# Fitting an antibody to holo-[acyl-carrier-protein] synthase

A surface that mixes charged and nonpolar groups poses a chemical problem: a binder must cover the nonpolar patches while compensating the polar groups that it strips of water. This site on holo-[acyl-carrier-protein] synthase from Orientia tsutsugamushi was such a surface, with isoleucines and tyrosines set among lysines, glutamates and asparagines.

Target sequence: MIYGIGTDIIHIPRIEQLINKYSTKFINRILGKNEITIYQSLSIKQQTNFVAKRFAGKESVAKAIGTGITSSLLLRDIEILNNNLGKPIVYIPNAAKILLNNIKLTEYKIDISLSDDYPLAIAFTVISASI

Starting antibody Fv: VH: EVQLVESGGGLVQPGGSLRLSCAASGFTIGEAAMNWVRQAPGKGLEWVGQITSKDEGGTTHYAESVKGRFTISRDDSKNSLYLQMNSLKTEDTAVYYCARDSYEYGSGILYWGQGTTVTVSS VL: DIVMTQTPLSLSVTPGQPASISCKSSQSLELLKGTYRLNWVLQKPGQSPQRLIYEGSLRASGVPDRFSGSGSGTDFTLKISRVEAEDVGVYYCMQNIYPRTFGQGTKLEIK

Folding the sequences together gives this model.
């Protein structure tokens, strides 16, 4: 069954402005440790798109969980990393896992799709569960 | 409910071959990473290998002790996992468990089968 | 390969008393902030193994809250706050970075 869905659209120039203004302070609020490593390996052109997709992706994950981004579920606590085929894989912090377990979702699957076509980035997340 | 049922164990001579099967129900075999784990008599657990989910490319990984002798595969039409064991040695004697990873990437094995016994002896 | 070292290898406990099992890895198991590629598995007598703890500290579904996992980096601990007769068996830690490896196991018995 489907537990929840989330979608988010972000304006890429807005992300570019925030990166230009706040630099590493902004990046450290959005990206987790493993994502920062990837970000640092990208060209400047690629970096803005990466952050925009991750921002939209993490917002969509938080919406699918049902809480949105809160003081107990921060953007940097969610990581979205690609597998060997380039598929984005969502990793959520323990607090979110405990939440999903407490509402009888003992086994769940989180799937996400990311896309961009300048000036927009979009994300869509589905959380499905077996009961 | 998720169930994993191993079969194909038995007695085989050193140097021989054997194919183990694991029938899966309650999920589609390609949706999660699948493992083989073994336990020699009176010993601890030893991971043998894994085939990753289709989303991860269906790649295989093996413990060094079996690399080149064992092959993991799956058959989507039969919803089954296989372990082809060649050039068997007496130290391969064990109960072999089929095991499925959680859908949560990186969290490890969630479901275990009942095991099937392989005895490699003259 | 990552070597997993468990201590003790055998443990005898009076019912109702706490138990603690240590697991050390030869390298860090942290791949995500605050989570670890470390599982605890219990094999009861005559049964298949079953998951107890994953990601270092999360209890699997149906596992009593008297079981807790803790630790970071290379040092991990499984605690049972009050041991019961049903807790007898062999406890393994496992790391799930390739290739996966188990500790030697800790046999828990009731005095």
């Amino acid at each position: 069954m489907i537990y929840g869905i989330g979608t988010d659209i972000i304006h890429i120039p807005r992300i570019e402005q925030l990166i230009n203004k706040y630099s590493t302070k902004f990046i450290n609020r959005i990206l987790g440790k493993n994502e920062i490593t990837i970000y640092q390996s990208l060209s400047i052109k690629q970096q803005t798109n990466f952050v925009a997709k991750r921002f939209a992706g993490k917002e969509s994950v938080a919406k699918a969980i049902g809480t949105g981004i809160t003081s107990s579920l921060l953007l940097r606590d969610i990581e979205i990393l690609n597998n060997n085929l380039g598929k984005p894989i969502v990793y959520i912090p323990n607090a979110a896992k405990i939440l999903l377990n407490n509402i009888k979702l003992t086994e769940y699957k989180i799937d996400i799709s990311l896309s961009d076509d300048y000036p927009l980035a979009i994300a869509f997340t589905v959380i499905s569960a077996s009961i | 409910e998720v169930q994993l049922v191993e079969s194909g164990g038995g007695l085989v001579q050193p140097g021989g071959s054997l194919r183990l099967s694991c029938a899966a129900s309650g999920f589609t075999i390609g949706e999660a990473a699948m493992n083989w784990v073994r336990q020699a008599p009176g010993k601890g657990l030893e991971w043998v290998g894994q085939i990753t989910s289709k989303d991860e490319g269906g790649t295989t990984h093996y413990a060094e002790s079996v690399k080149g002798r064992f092959t993991i595969s799956r058959d989507d039409s039969k919803n089954s996992l296989y372990l082809q064991m060649n050039s068997l040695k007496t130290e391969d004697t064990a109960v072999y468990y089929c095991a499925r990873d959680s859908y949560e990437y990186g969290s490890g094995i969630l479901y275990w089968g009942q095991g099937t016994t392989v005895t490699v002896s003259s | 390969d990552i070597v997993m070292t468990q201590t003790p290898l055998s443990l005898s406990v009076t019912p109702g008393q706490p138990a603690s099992i240590s697991c050390k890895s030869s390298q860090s198991l942290e791949l995500l902030k605050g989570t670890y590629r470390l599982n605890w598995v219990l094999q009861k007598p005559g049964q298949s193994p079953q998951r107890l703890i994953y990601e270092g500290s999360l209890r699997a579904s149906g596992v009593p809250d008297r079981f807790s996992g803790s630790g970071s980096g290379t040092d991990f601990t499984l605690k049972i706050s009050r041991v019961e007769a049903e807790d007898v068996g062999v406890y393994y830690c496992m790391q799930n970075i390739y290739p996966r490896t188990f500790g030697q196991g800790t046999k828990l018995e009731i005095k």

All structures and outcomes here were computed, and none was measured in a laboratory. Numbering is sequential along each chain; antibody residues carry VH or VL, and the others belong to the target.

In the starting model, CDR-H3 lay against target I89, Y91 and E107 to K109, while CDR-H2 reached N83 and K87. CDR-L1 also met Y91, and CDR-L2 faced the helix bearing N94, K97 and I98. Each round modified the running best, initially this design.

## CDR-L1 and the VH loops

In round 1, L to I at VL position 32 gave a variant predicted to bind slightly better than the starting design. Like leucine, isoleucine rested against target E79 and Y91. Elsewhere, VL T35 gained contact with P93, and VL S57 formed a hydrogen bond to N94. Branching closer to the backbone may have settled the loop while preserving its nonpolar surface. The substitution was carried forward.

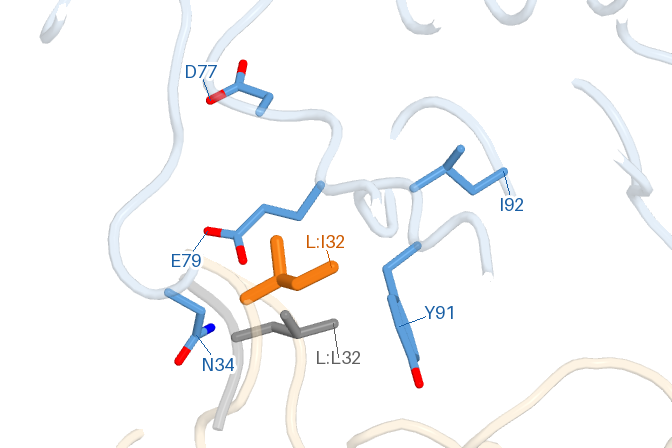
L to I at VL position 32 near target E79 and Y91, with the old side chain gray, the new one orange and target residues blue. Throughout, dashed lines are the polar contacts of just the one model drawn; the text follows the consensus of the predictions, so the two can differ.

Round 2 combined L to H at VH position 110 with T to L at VL position 35, and predicted affinity fell sharply. VH L110 had lain against target E107, and VL T35 against P93 and N94. The variant could not be placed reliably, so neither the more polar histidine nor the bulkier leucine could be singled out. Both were discarded.

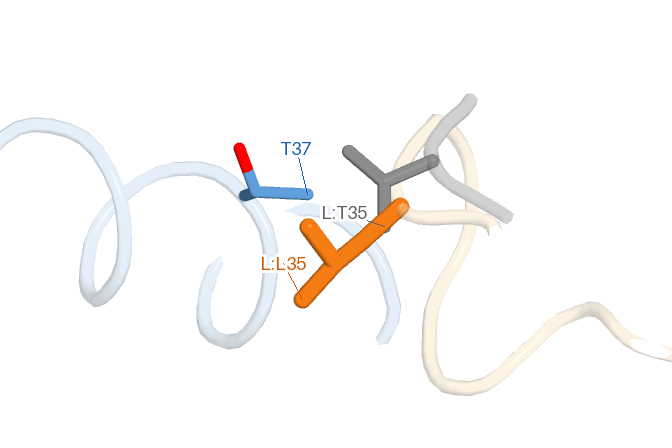
T to L at VL position 35 near target T37, with the old binder laid onto the new pose.

When round 3 introduced E to Q at VH position 104, modelled binding held about steady. Glutamate had made a salt bridge to target K97 and a hydrogen bond to Y108; neutral glutamine retained only packing against Y108. VH Y111 gained a hydrogen bond to E107, while VH Y103 lost its backbone bond there. Gains and losses may have balanced, and the running best was unchanged.

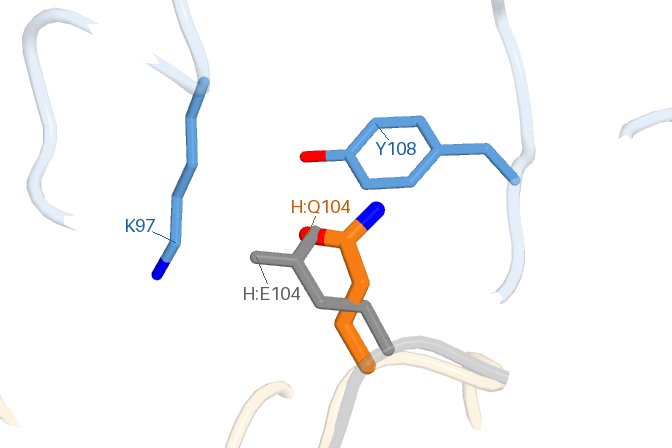
E to Q at VH position 104, with target K97 and Y108.

Round 4 paired E to D at VH position 56 with Y to L at VH position 103, and the consequence was stronger predicted binding. The glutamate had only grazed target N83, L85 and I89, whereas the shorter aspartate hydrogen-bonded to N83. Leucine preserved tyrosine's packing against E107 and K109 and its backbone bond to E107, suggesting that these needed no aromatic ring. VH E104 also gained a backbone-to-backbone hydrogen bond with Y108. Neither substitution could be credited alone, and both entered the running best.

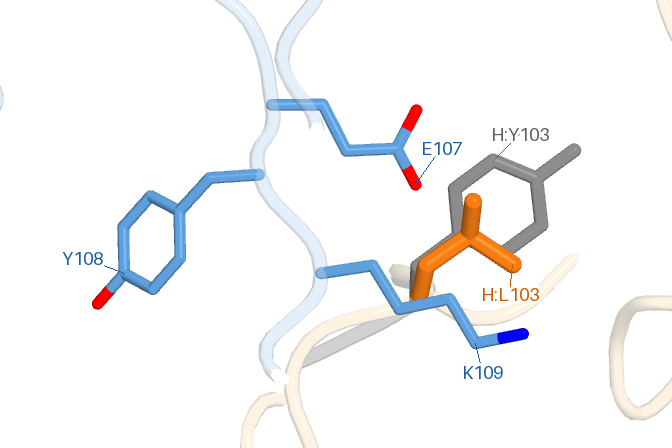
Y to L at VH position 103, with target E107, Y108 and K109.

## CDR-L2 and CDR-H3

Relative to the running best, the round 5 variant with L to N at VL position 58 was expected to bind far worse. Leucine had leaned on target N94 and K97, and the variant had no dependable pose. An amide was plausibly a poor replacement for a nonpolar group beside the hydrocarbon stem of a lysine. Leucine stayed.

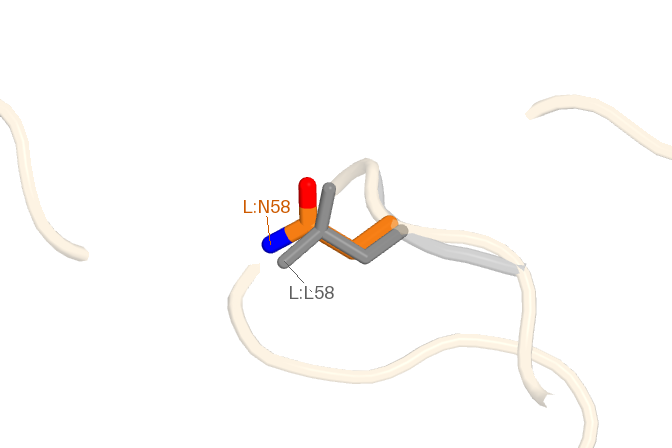
L to N at VL position 58, with the old binder laid onto the new pose and no target residue close enough to draw.

As a result of L to Y at VH position 103 and E to P at VH position 104 in round 6, computed affinity dropped steeply. The old residues had made backbone hydrogen bonds to target E107 and Y108; the new arrangement was uncertain. Tyrosine had been accommodated earlier, so suspicion fell on proline, which restricts the backbone and lacks an amide hydrogen, although it was not tested alone. Neither was kept.

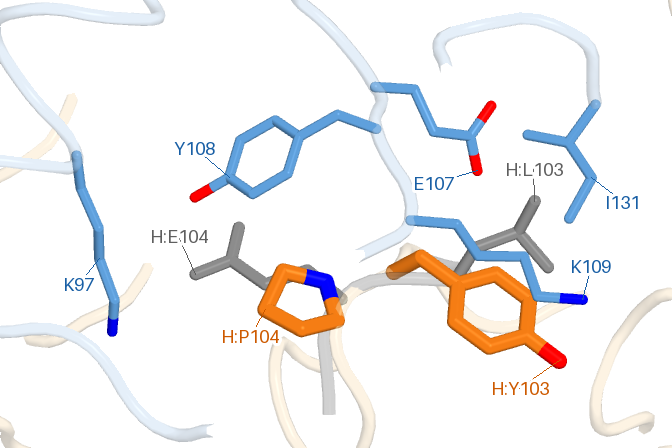
L to Y at VH position 103 and E to P at VH position 104, near target K97, E107, Y108 and K109.

Introducing G to M at VH position 57 and L to N at VH position 103 in round 7 gave much looser predicted binding. Glycine had merely brushed target L85, while leucine had covered E107 and K109. Lost glycine flexibility or lost nonpolar packing could have been responsible, but no trustworthy pose emerged to distinguish them. The pair was dropped.

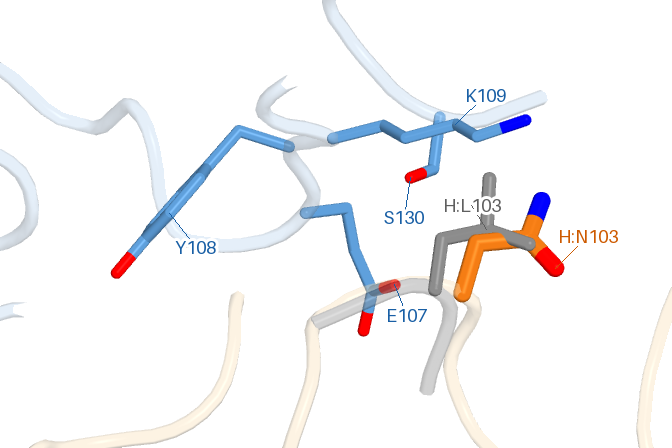
L to N at VH position 103, near target E107, Y108 and K109.

## CDR-H2 beside target N83 and K87

The consequence of D to H at VH position 56 in round 8 was roughly preserved binding in the model. Histidine exchanged the hydrogen bond to target N83 for packing there and a backbone hydrogen bond with N84, while VH D55 lost its salt bridge to K87. The position apparently accepted different polar contacts, and aspartate remained.

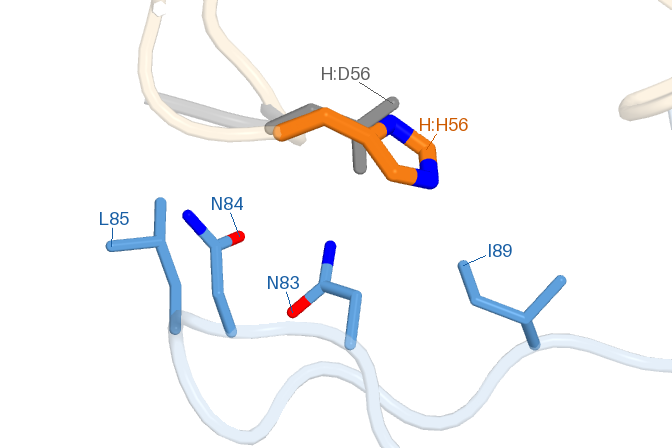
D to H at VH position 56, near target N83, N84 and L85.

In round 9, D to Q at VH position 55 gave a variant predicted to bind slightly worse than the running best. Glutamine kept the backbone bond to target N83 and the packing against K87, but salt bridges to K87 and K109 gave way to a hydrogen bond to K109. Attraction to the lysines seemed narrowly to outweigh repulsion from nearby target D111. Aspartate was retained.

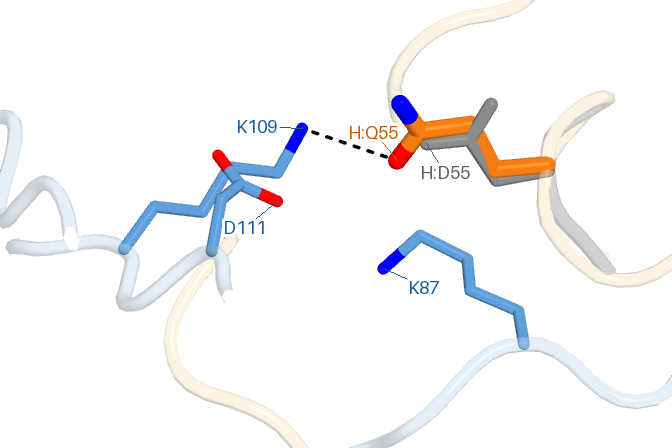
D to Q at VH position 55, with target K87, K109 and D111.

## The VL framework and the patch around target Y91

After Y to Q at VL position 54 in round 10, predicted affinity held. This framework residue lost its hydrogen bond to target N101 and now scarcely reached K97. A new salt bridge between VL E30 and target K33 may have compensated. The substitution was not adopted.

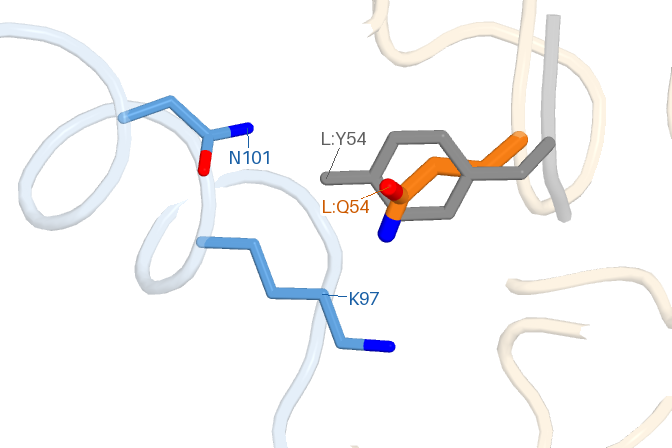
Y to Q at VL position 54, with target K97 and N101.

When round 11 introduced Y to V at VH position 105, modelled binding stayed about level. Valine sat against target I89 and Y91 as tyrosine had, suggesting that a small nonpolar side chain sufficed for this patch. The running best kept tyrosine.

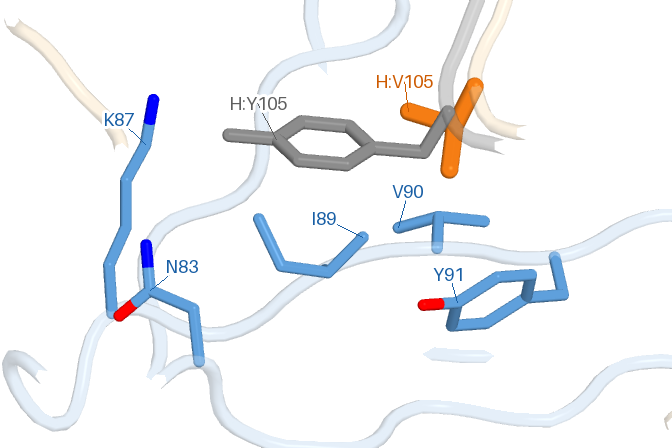
Y to V at VH position 105, near target I89 and Y91.

In round 12, the consequence of I to P at VL position 32 was greatly weakened predicted binding. Isoleucine had contacted target E79, Y91 and I92, whereas proline met L81 and Y91. Across the interface, VH D55 and VH D56 lost their hydrogen bonds to N83, although new contacts formed with K87 and E107. Proline may have reshaped the loop and shifted the whole antibody. It was rejected.

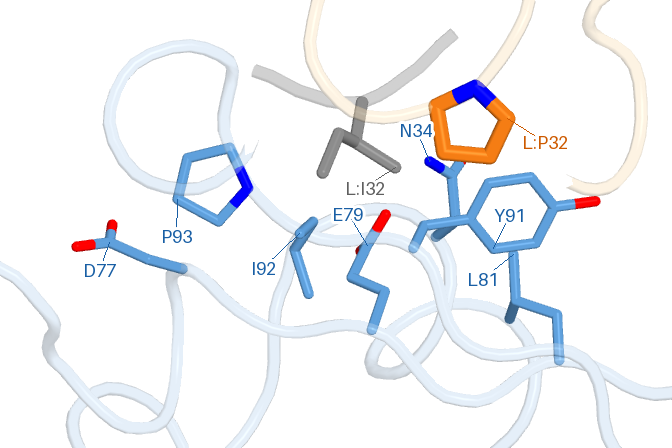
I to P at VL position 32, near target E79, L81, Y91 and I92.

## Along CDR-H3 and CDR-L1

Round 13 combined S to Y at VH position 102 with T to Q at VL position 35, and the variant was predicted to bind worse than the running best. Tyrosine packed against target E107, which serine had hardly reached, and glutamine replaced threonine's hydrogen bond to N94 with one to the I92 backbone. However, VH E104 lost its hydrogen bonds to Y108, and VH D55 its salt bridge to K87. Either larger side chain may have displaced these contacts, and neither was kept.

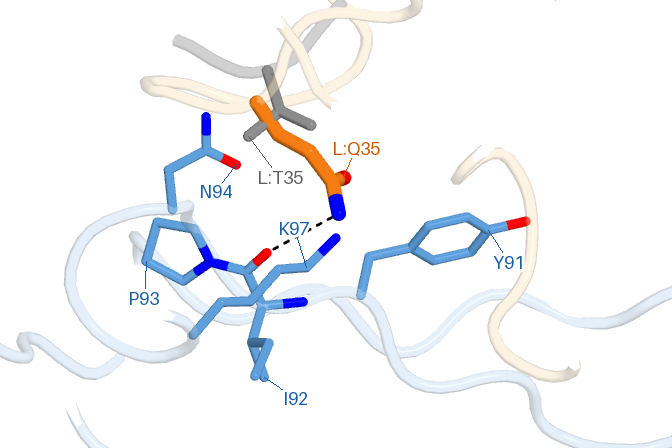
T to Q at VL position 35, near target I92, P93 and N94.

Following L to K at VL position 31 in round 14, computed affinity changed little. Leucine had made a backbone hydrogen bond to target N34 and touched Y91, while lysine only skimmed N34. Those contacts apparently contributed little, and leucine stayed.

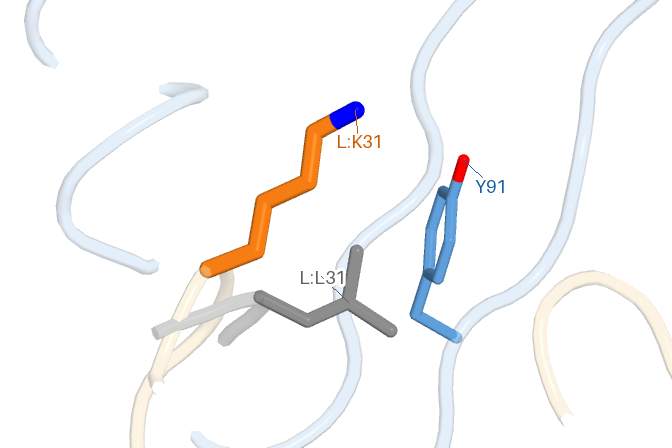
L to K at VL position 31, with target Y91.

When round 15 introduced E to Q at VH position 104 again, predicted binding became slightly tighter. Glutamine lost contact with target K97 and the backbone pairing with Y108, but this time kept a hydrogen bond to Y108 along with the packing. VH Y111 again bonded to E107, while VH L103 lost its backbone bond there and VH D55 its salt bridge to K87. The round 4 substitutions may have made glutamine a better fit, though the contacts did not fully explain the gain. It was carried forward.

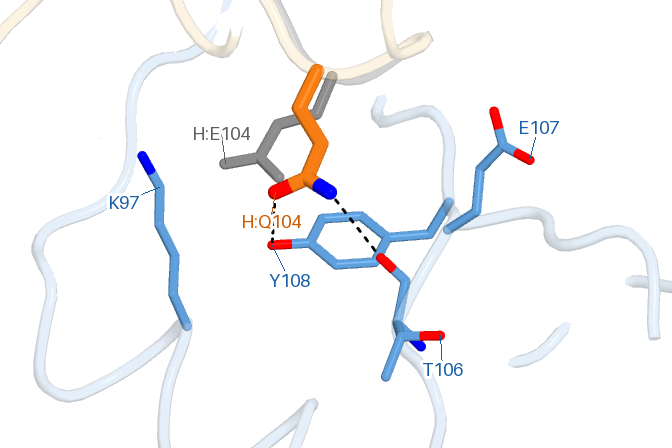
E to Q at VH position 104, with target K97, T106, E107 and Y108.

## The whole interface

The round 15 design was the best overall, carrying VH D56, VH L103, VH Q104 and VL I32. It was predicted to bind far better than the start, with moderate confidence in its modelled interface.

Final sequence: VH: EVQLVESGGGLVQPGGSLRLSCAASGFTIGEAAMNWVRQAPGKGLEWVGQITSKDDGGTTHYAESVKGRFTISRDDSKNSLYLQMNSLKTEDTAVYYCARDSLQYGSGILYWGQGTTVTVSS VL: DIVMTQTPLSLSVTPGQPASISCKSSQSLELIKGTYRLNWVLQKPGQSPQRLIYEGSLRASGVPDRFSGSGSGTDFTLKISRVEAEDVGVYYCMQNIYPRTFGQGTKLEIK

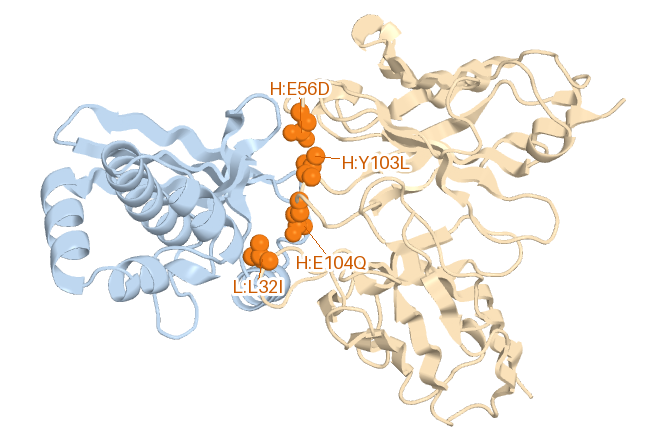
The final complex, with the target pale blue, the binder pale orange and side chains that differ from the start as orange spheres.

The predictions favored aliphatic side chains at VL position 32, against target E79 and Y91, and at VL position 58, against the K97 helix. Leucine also suited VH positions 103 and 110 beside E107, although these were changed only in pairs. Either tyrosine or valine at VH position 105 served to cover I89 and Y91.

Around this packing, they slightly favored an acid at VH position 55 near the target lysines and, in the final context, glutamine at VH position 104 against Y108. Aspartate or histidine served at VH position 56 beside N83, and VL positions 31 and 54 tolerated the replacements tried. The predictions argued most clearly against proline at VL position 32 and asparagine at VL position 58. With less certainty, they also disfavored proline at VH position 104 and larger side chains at VL position 35.